# Substitutions in a minibinder against RNA 2',3'-cyclic phosphodiesterase

The target is RNA 2',3'-cyclic phosphodiesterase from Planctomycetota.

Target sequence: MTIRAFIAIEIGKEIKRKLSEFLSQLKETNADVKWVFPENIHLTLKFIGYIEEETLPGLNKIINDAISCLSPFNISIRNIGAFPNLKKPRIIFVCVQDKGNSLAKIYEKLDKGVEKLGIKRESKKYVGHITLGRIRSQKNISKLINTLKSDTEHFFGLEKVNYISLMQSKLTPTGPIYTRLNSFMLN

Starting binder sequence: MSFFTAEVRELFNEMLAADDFGEFESRYDMLNDAIEEDDINSQEAMEMFDILESIRDERRREARR

All structures, and whether each change helps or hinders binding, are computational predictions that no measurement has confirmed.

## M30H

M30H, in the binder's second helix, is predicted to weaken binding. Methionine lies against target L171, T172 and P173, whereas histidine reaches only L171. A rigid, polar ring may suit this largely nonpolar patch poorly. The starting design remains the current lead.

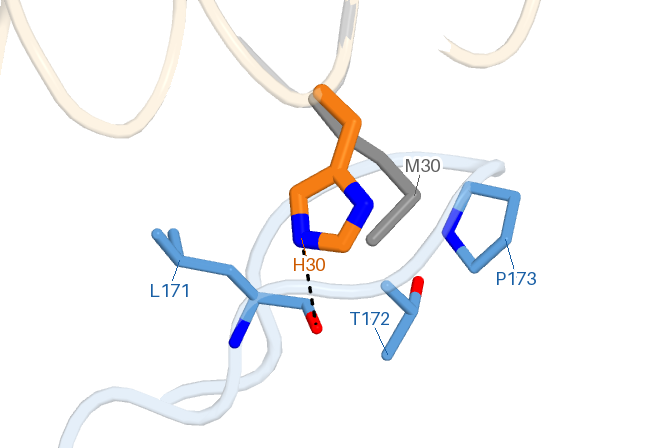
M30H beside target L171, T172 and P173, with the old side chain gray, the new one orange and target residues blue. Here and below, any dashes link polar atoms that lie close in one sampled model; the text follows the consensus of the predictions, so the two can differ.

## M46F

M46F, in the third helix, leaves predicted binding about the same and is not kept. Methionine rests on target R90, and phenylalanine adds F83 and P84. The broader contact brings no evident benefit.

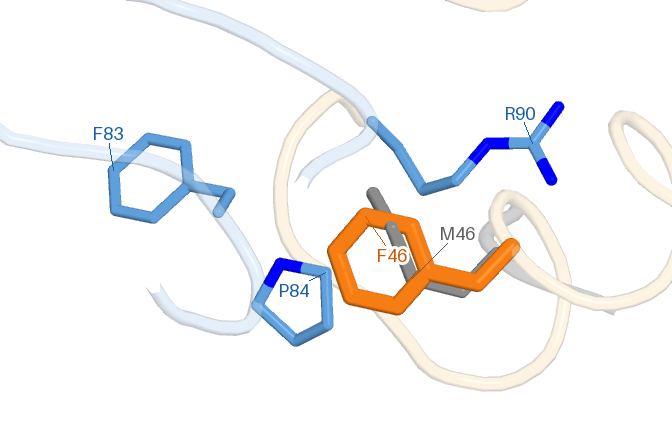
M46F with target F83, P84 and R90.

## E36R and R60N

This variant is far less likely to bind, by the model, and has no reliable placement on the target. In the current lead, E36 of the second helix touches target I91 and forms a salt bridge with R134, while binder R60 makes no lasting contact. A positive charge facing R134 is a plausible cause, though neither substitution is tested alone.

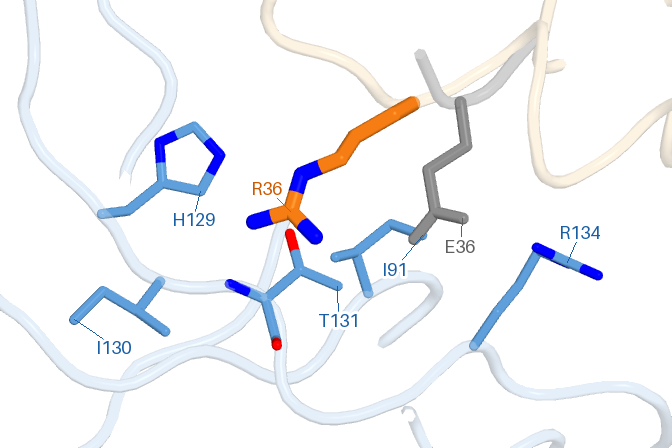
E36R laid onto the earlier design's pose, with target I91, T131 and R134.

## M30T

The predicted effect of M30T is neutral, and the current lead stands. Like histidine, threonine retains only target L171, while binder E7 gains packing against target R4. The lost T172 and P173 contacts therefore cannot by themselves explain the histidine result; the smaller threonine may simply fit more easily.

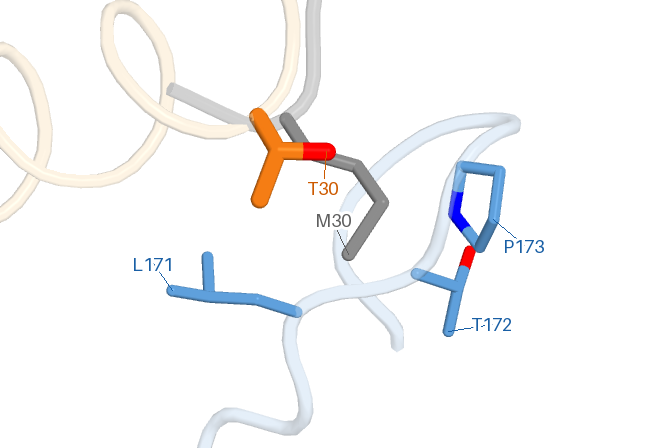
M30T with target L171, T172 and P173.

## A34S

A34S, in the second helix, is inferior by the score and is dropped. Alanine's backbone hydrogen-bonds to target R4, but serine only grazes R4 and L171. Binder D33 also loses its salt bridge to target R134, and binder E36 leaves I91. Despite new backbone hydrogen bonds nearby, the added hydroxyl seems to unsettle the helix's seating.

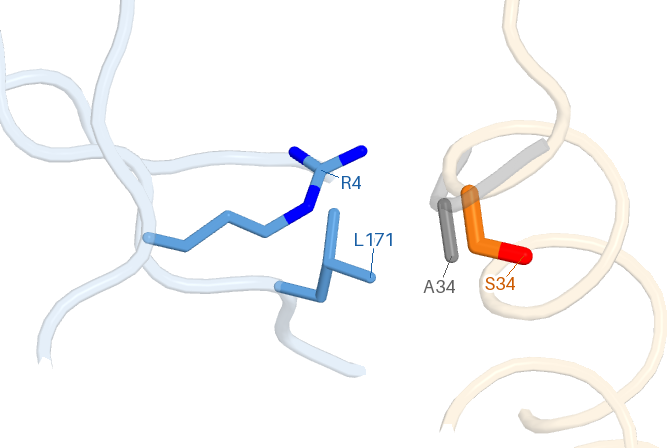
A34S with target R4 and L171.

## E37D

Shortening this second-helix acid with E37D makes little difference to predicted binding, so glutamate stays. Both acids form a salt bridge with target R4, touch F47 and hydrogen-bond to S169 and Y178. The carboxylate appears to matter more than the length of its support.

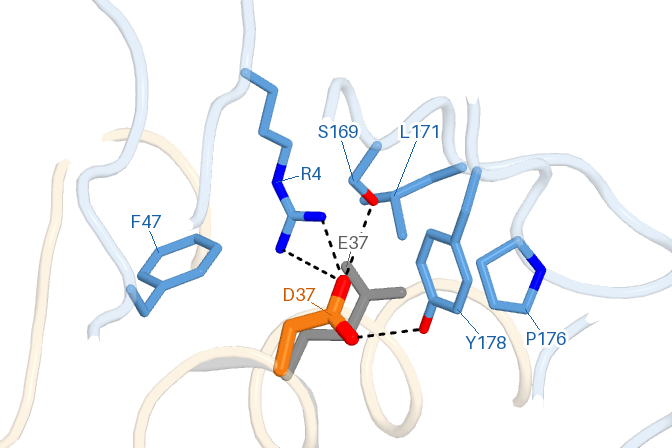
E37D with target R4, F47, S169 and Y178.

## D39E

D39E, in the loop after the second helix, is about level by the score and is not adopted. Aspartate pairs with target K124, whereas glutamate finds no steady partner, and binder I40 gains contact with target H129. The salt bridge may contribute little, or the new contact may offset its loss.

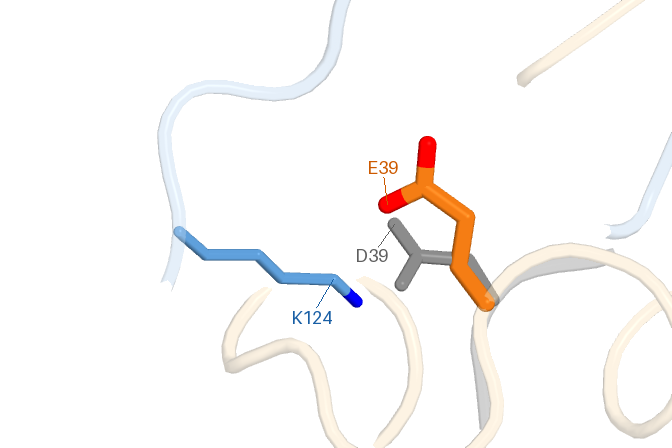
D39E with target K124.

## M30T and R56Q

Together, M30T and R56Q are predicted to weaken binding greatly, and the model cannot place the variant with confidence. In the current lead, R56 of the third helix forms a salt bridge with target D32, lies against R136 and hydrogen-bonds to its backbone. Since M30T alone is neutral, suspicion falls on glutamine, which lacks the charge to pair with D32.

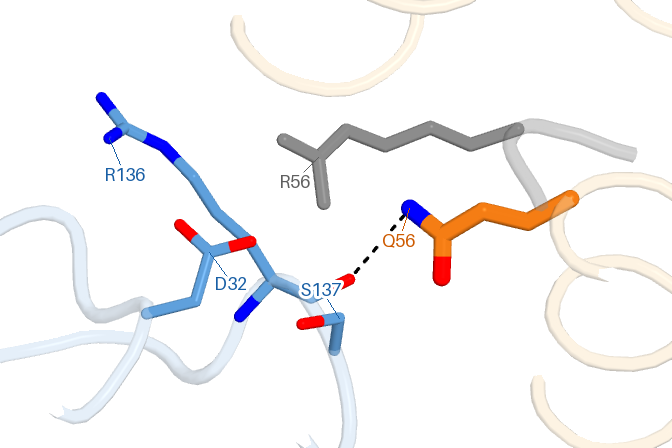
R56Q with target D32, R136 and S137.

## D33Q

D33Q, in the second helix, is predicted to strengthen binding, and this variant becomes the current lead. Aspartate forms salt bridges with target K34 and R134. Glutamine gives these up, but packs against R134, L171 and P176 and hydrogen-bonds to Y178. Binder S26 and Y28 also gain hydrogen bonds to the target backbone, although binder A34 and E37 lose theirs to R4 and S169. A longer, neutral amide seems to suit this partly nonpolar site better than a short acid.

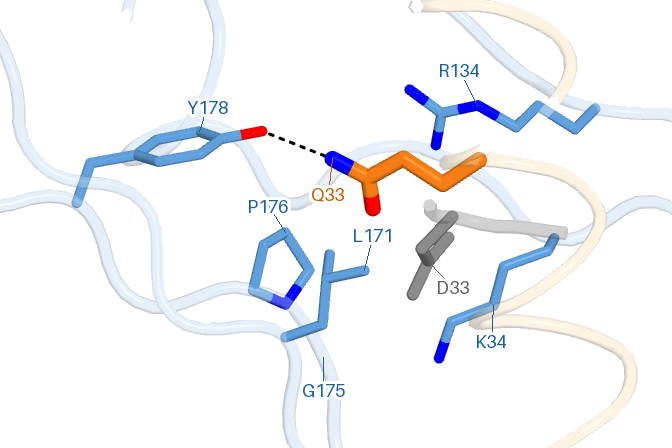
D33Q with target K34, R134, L171, P176 and Y178.

## E7L

The predicted effect of E7L, in the first helix, is negative, so glutamate is retained. Leucine preserves packing on target R4 and Y50 but can make neither the salt bridge to R4 nor the hydrogen bond to Y50. Losing these polar contacts probably outweighs a new salt bridge from binder D38 to R4.

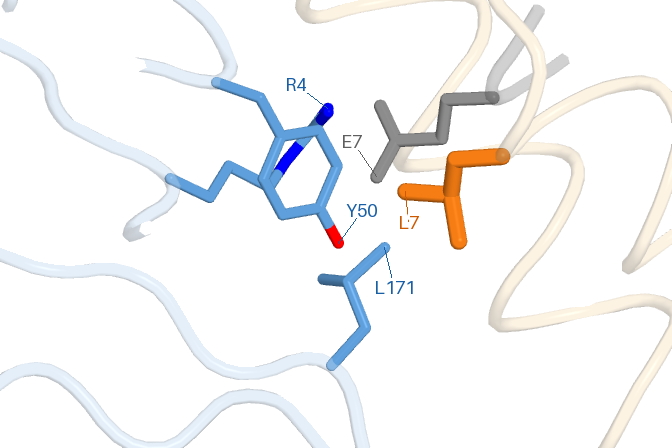
E7L with target R4 and Y50.

## D29I and E53T

The variant carrying D29I and E53T is far inferior by the score, and its position on the target is uncertain. In the current lead, D29 of the second helix touches target K34 and pairs with R136. E53, in the third helix, pairs with target R90, touches S137 and hydrogen-bonds to Q138. Removing both acids presumably leaves the two arginines less well matched, but their shares cannot be separated.

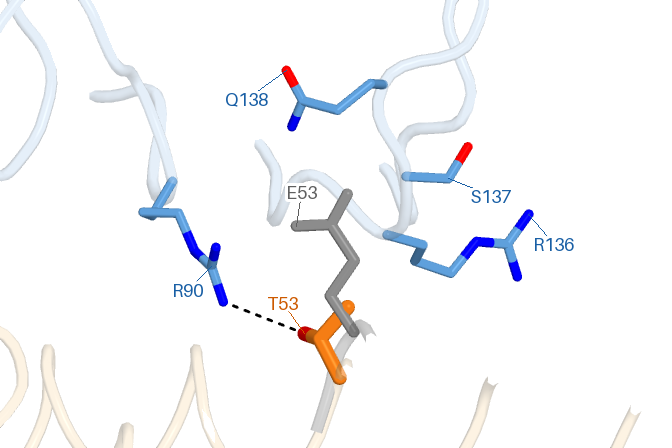
E53T with target R90, R136, S137 and Q138.

## E25L and E53D

With E25L and E53D, the binder is much less likely to bind, by the model, and no dependable complex emerges. E25, in the second helix, only brushes target R136 in the current lead. Aspartate keeps the charge at binder position 53 but may be too short to span target R90 and Q138. The leucine could also be responsible.

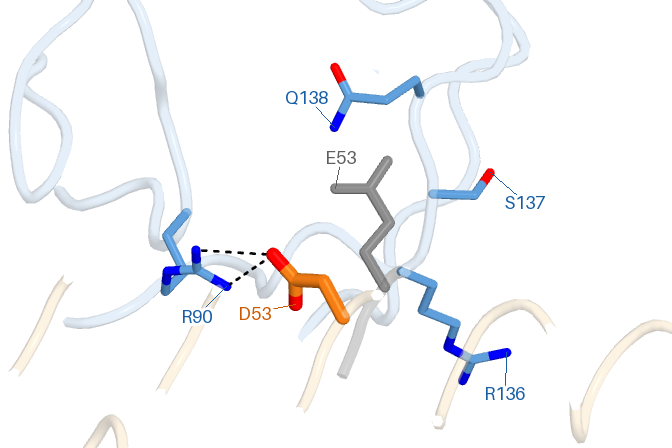
E53D with target R90, R136, S137 and Q138.

## D29L and E53P

D29L with E53P has a strongly negative predicted effect, leaving the binding arrangement unresolved. The acids that pair with target R136 and R90 are again removed, and proline may also distort the third helix. Every replacement of E53 comes with a second substitution, so its importance remains an inference.

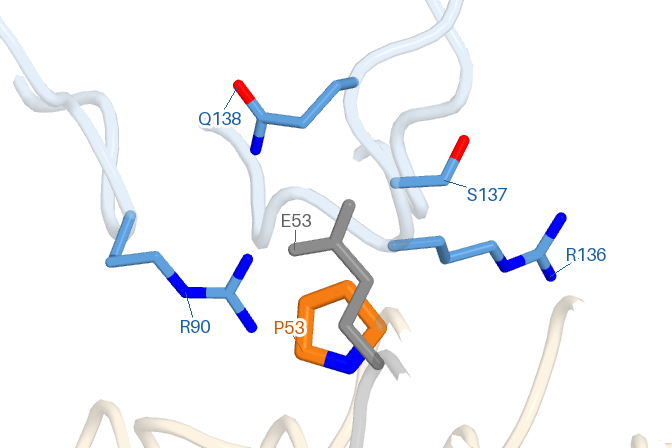
E53P laid onto the earlier design's pose, with target R90, R136, S137 and Q138.

## Q33N

Q33N is predicted to weaken binding, and glutamine stays. Asparagine offers the same amide on a chain one carbon shorter. It only skims target R134, L171, G175 and P176 and loses the hydrogen bond to Y178, while the hydrogen bonds from binder S26 and Y28 also disappear. Glutamine's advantage thus seems to depend on reach, beyond the removal of charge.

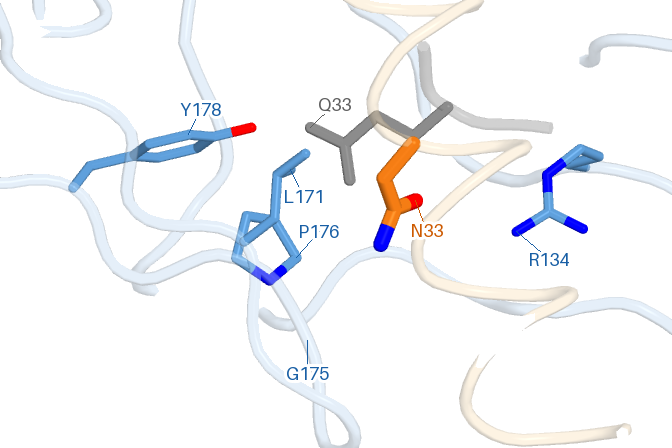
Q33N with target R134, L171, G175, P176 and Y178.

## R56E

By the score, R56E is far inferior to the current lead, and the variant has no trustworthy docked position. Arginine pairs with target D32 despite lying near the positive R136. Glutamate might complement R136, but it would repel D32. Together with the R56Q variant, this suggests that the D32 pairing matters more.

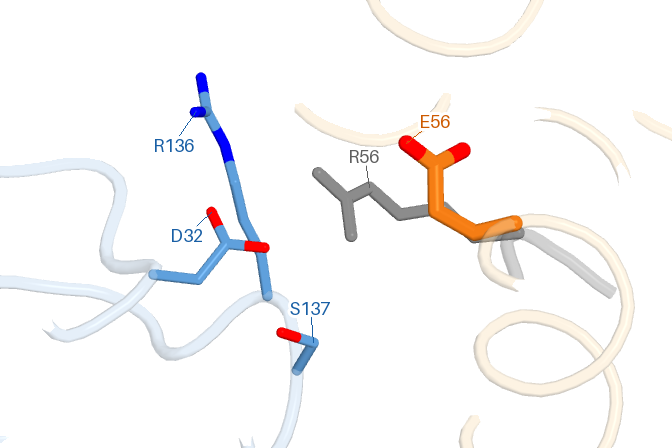
R56E laid onto the earlier design's pose, with target D32, R136 and S137.

## E7L and Q33Y

Combining E7L with Q33Y is predicted to weaken binding sharply, with no convincing fit to the target. E7L is already unfavorable alone, but the loss here is larger. Tyrosine may be too bulky for the space glutamine occupies among target R134, L171 and P176, though it is not tested separately.

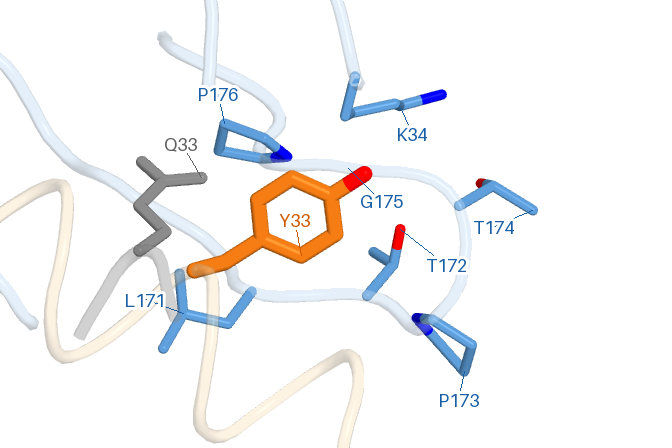
Q33Y with target K34, L171, P173 and P176.

## I40A and F49W

The variant with I40A and F49W is more likely to bind, by the model, and becomes the current lead. In the binder's loop, alanine keeps isoleucine's contact with target F83 but gives up I91. In the third helix, tryptophan keeps phenylalanine's contact with target R90 and extends to I91. Binder E37 also regains hydrogen bonds to target S169 and Y178, although a few contacts elsewhere are lost. The larger ring may take over space that alanine frees, but neither substitution can be credited alone.

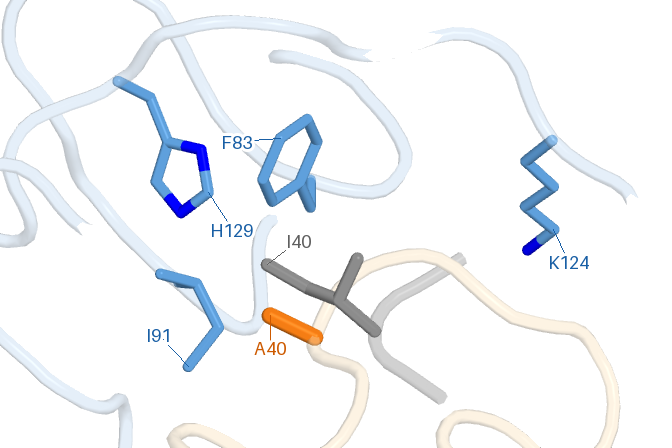
I40A with target F83, I91, K124 and H129.

## A6P

A6P is superior by the score and is carried forward. Neither alanine nor proline makes steady contact with the target, and neighboring binder E7 loses its hydrogen bond to target Y50, so the contacts do not explain the gain. Proline may help define the start of the first helix.

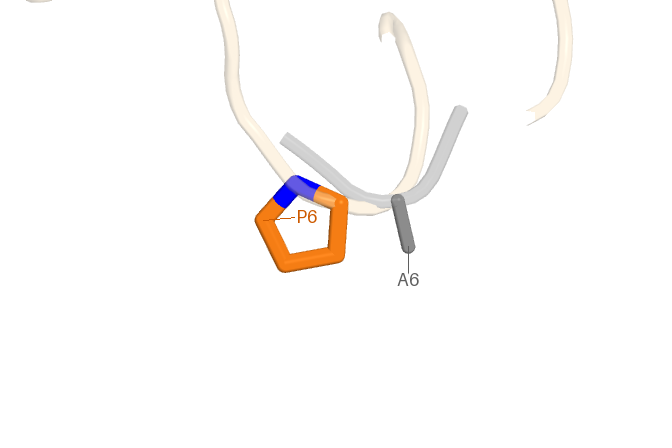
A6P, with no target residue close enough to be drawn.

## The final design

The best design overall carries A6P, D33Q, I40A and F49W. It is far superior to the starting design by the score, and its interface is predicted with confidence.

Final binder sequence: MSFFTPEVRELFNEMLAADDFGEFESRYDMLNQAIEEDDANSQEAMEMWDILESIRDERRREARR

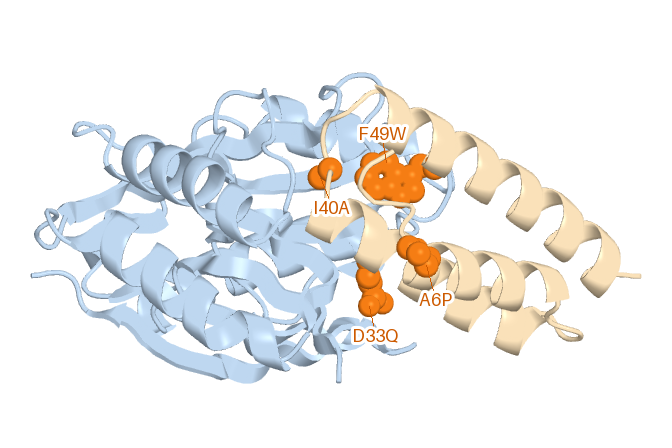
The final complex, with the target pale blue, the binder pale orange and side chains that differ from the start as orange spheres.

## What the target wants from a binder

The predictions favor acids facing the target's arginines: binder D29 at R136, E36 at R134, E37 at R4, and D50 and E53 at R90. Position 37 accepts either acid, while the evidence for 29, 36 and 53 comes only from paired substitutions, and D50 is untested. Binder position 56 calls for the opposite charge, an arginine to meet target D32. At binder position 7, glutamate is preferred to leucine.

Among these charges, the model favors a close fit. Binder position 33 does best with glutamine, long enough to pack on target R134 and P176. Position 34 prefers alanine to serine, and position 30 takes methionine or threonine against target L171. A small residue at binder position 40 with tryptophan at 49 suits target F83, R90 and I91, and proline is favored at binder position 6.

The changes to avoid, by these predictions, are reversing or stripping the paired charges, placing histidine at binder position 30, and using a shorter, or possibly much bulkier, side chain at 33. Added contact alone, as with M46F, does not ensure stronger predicted binding.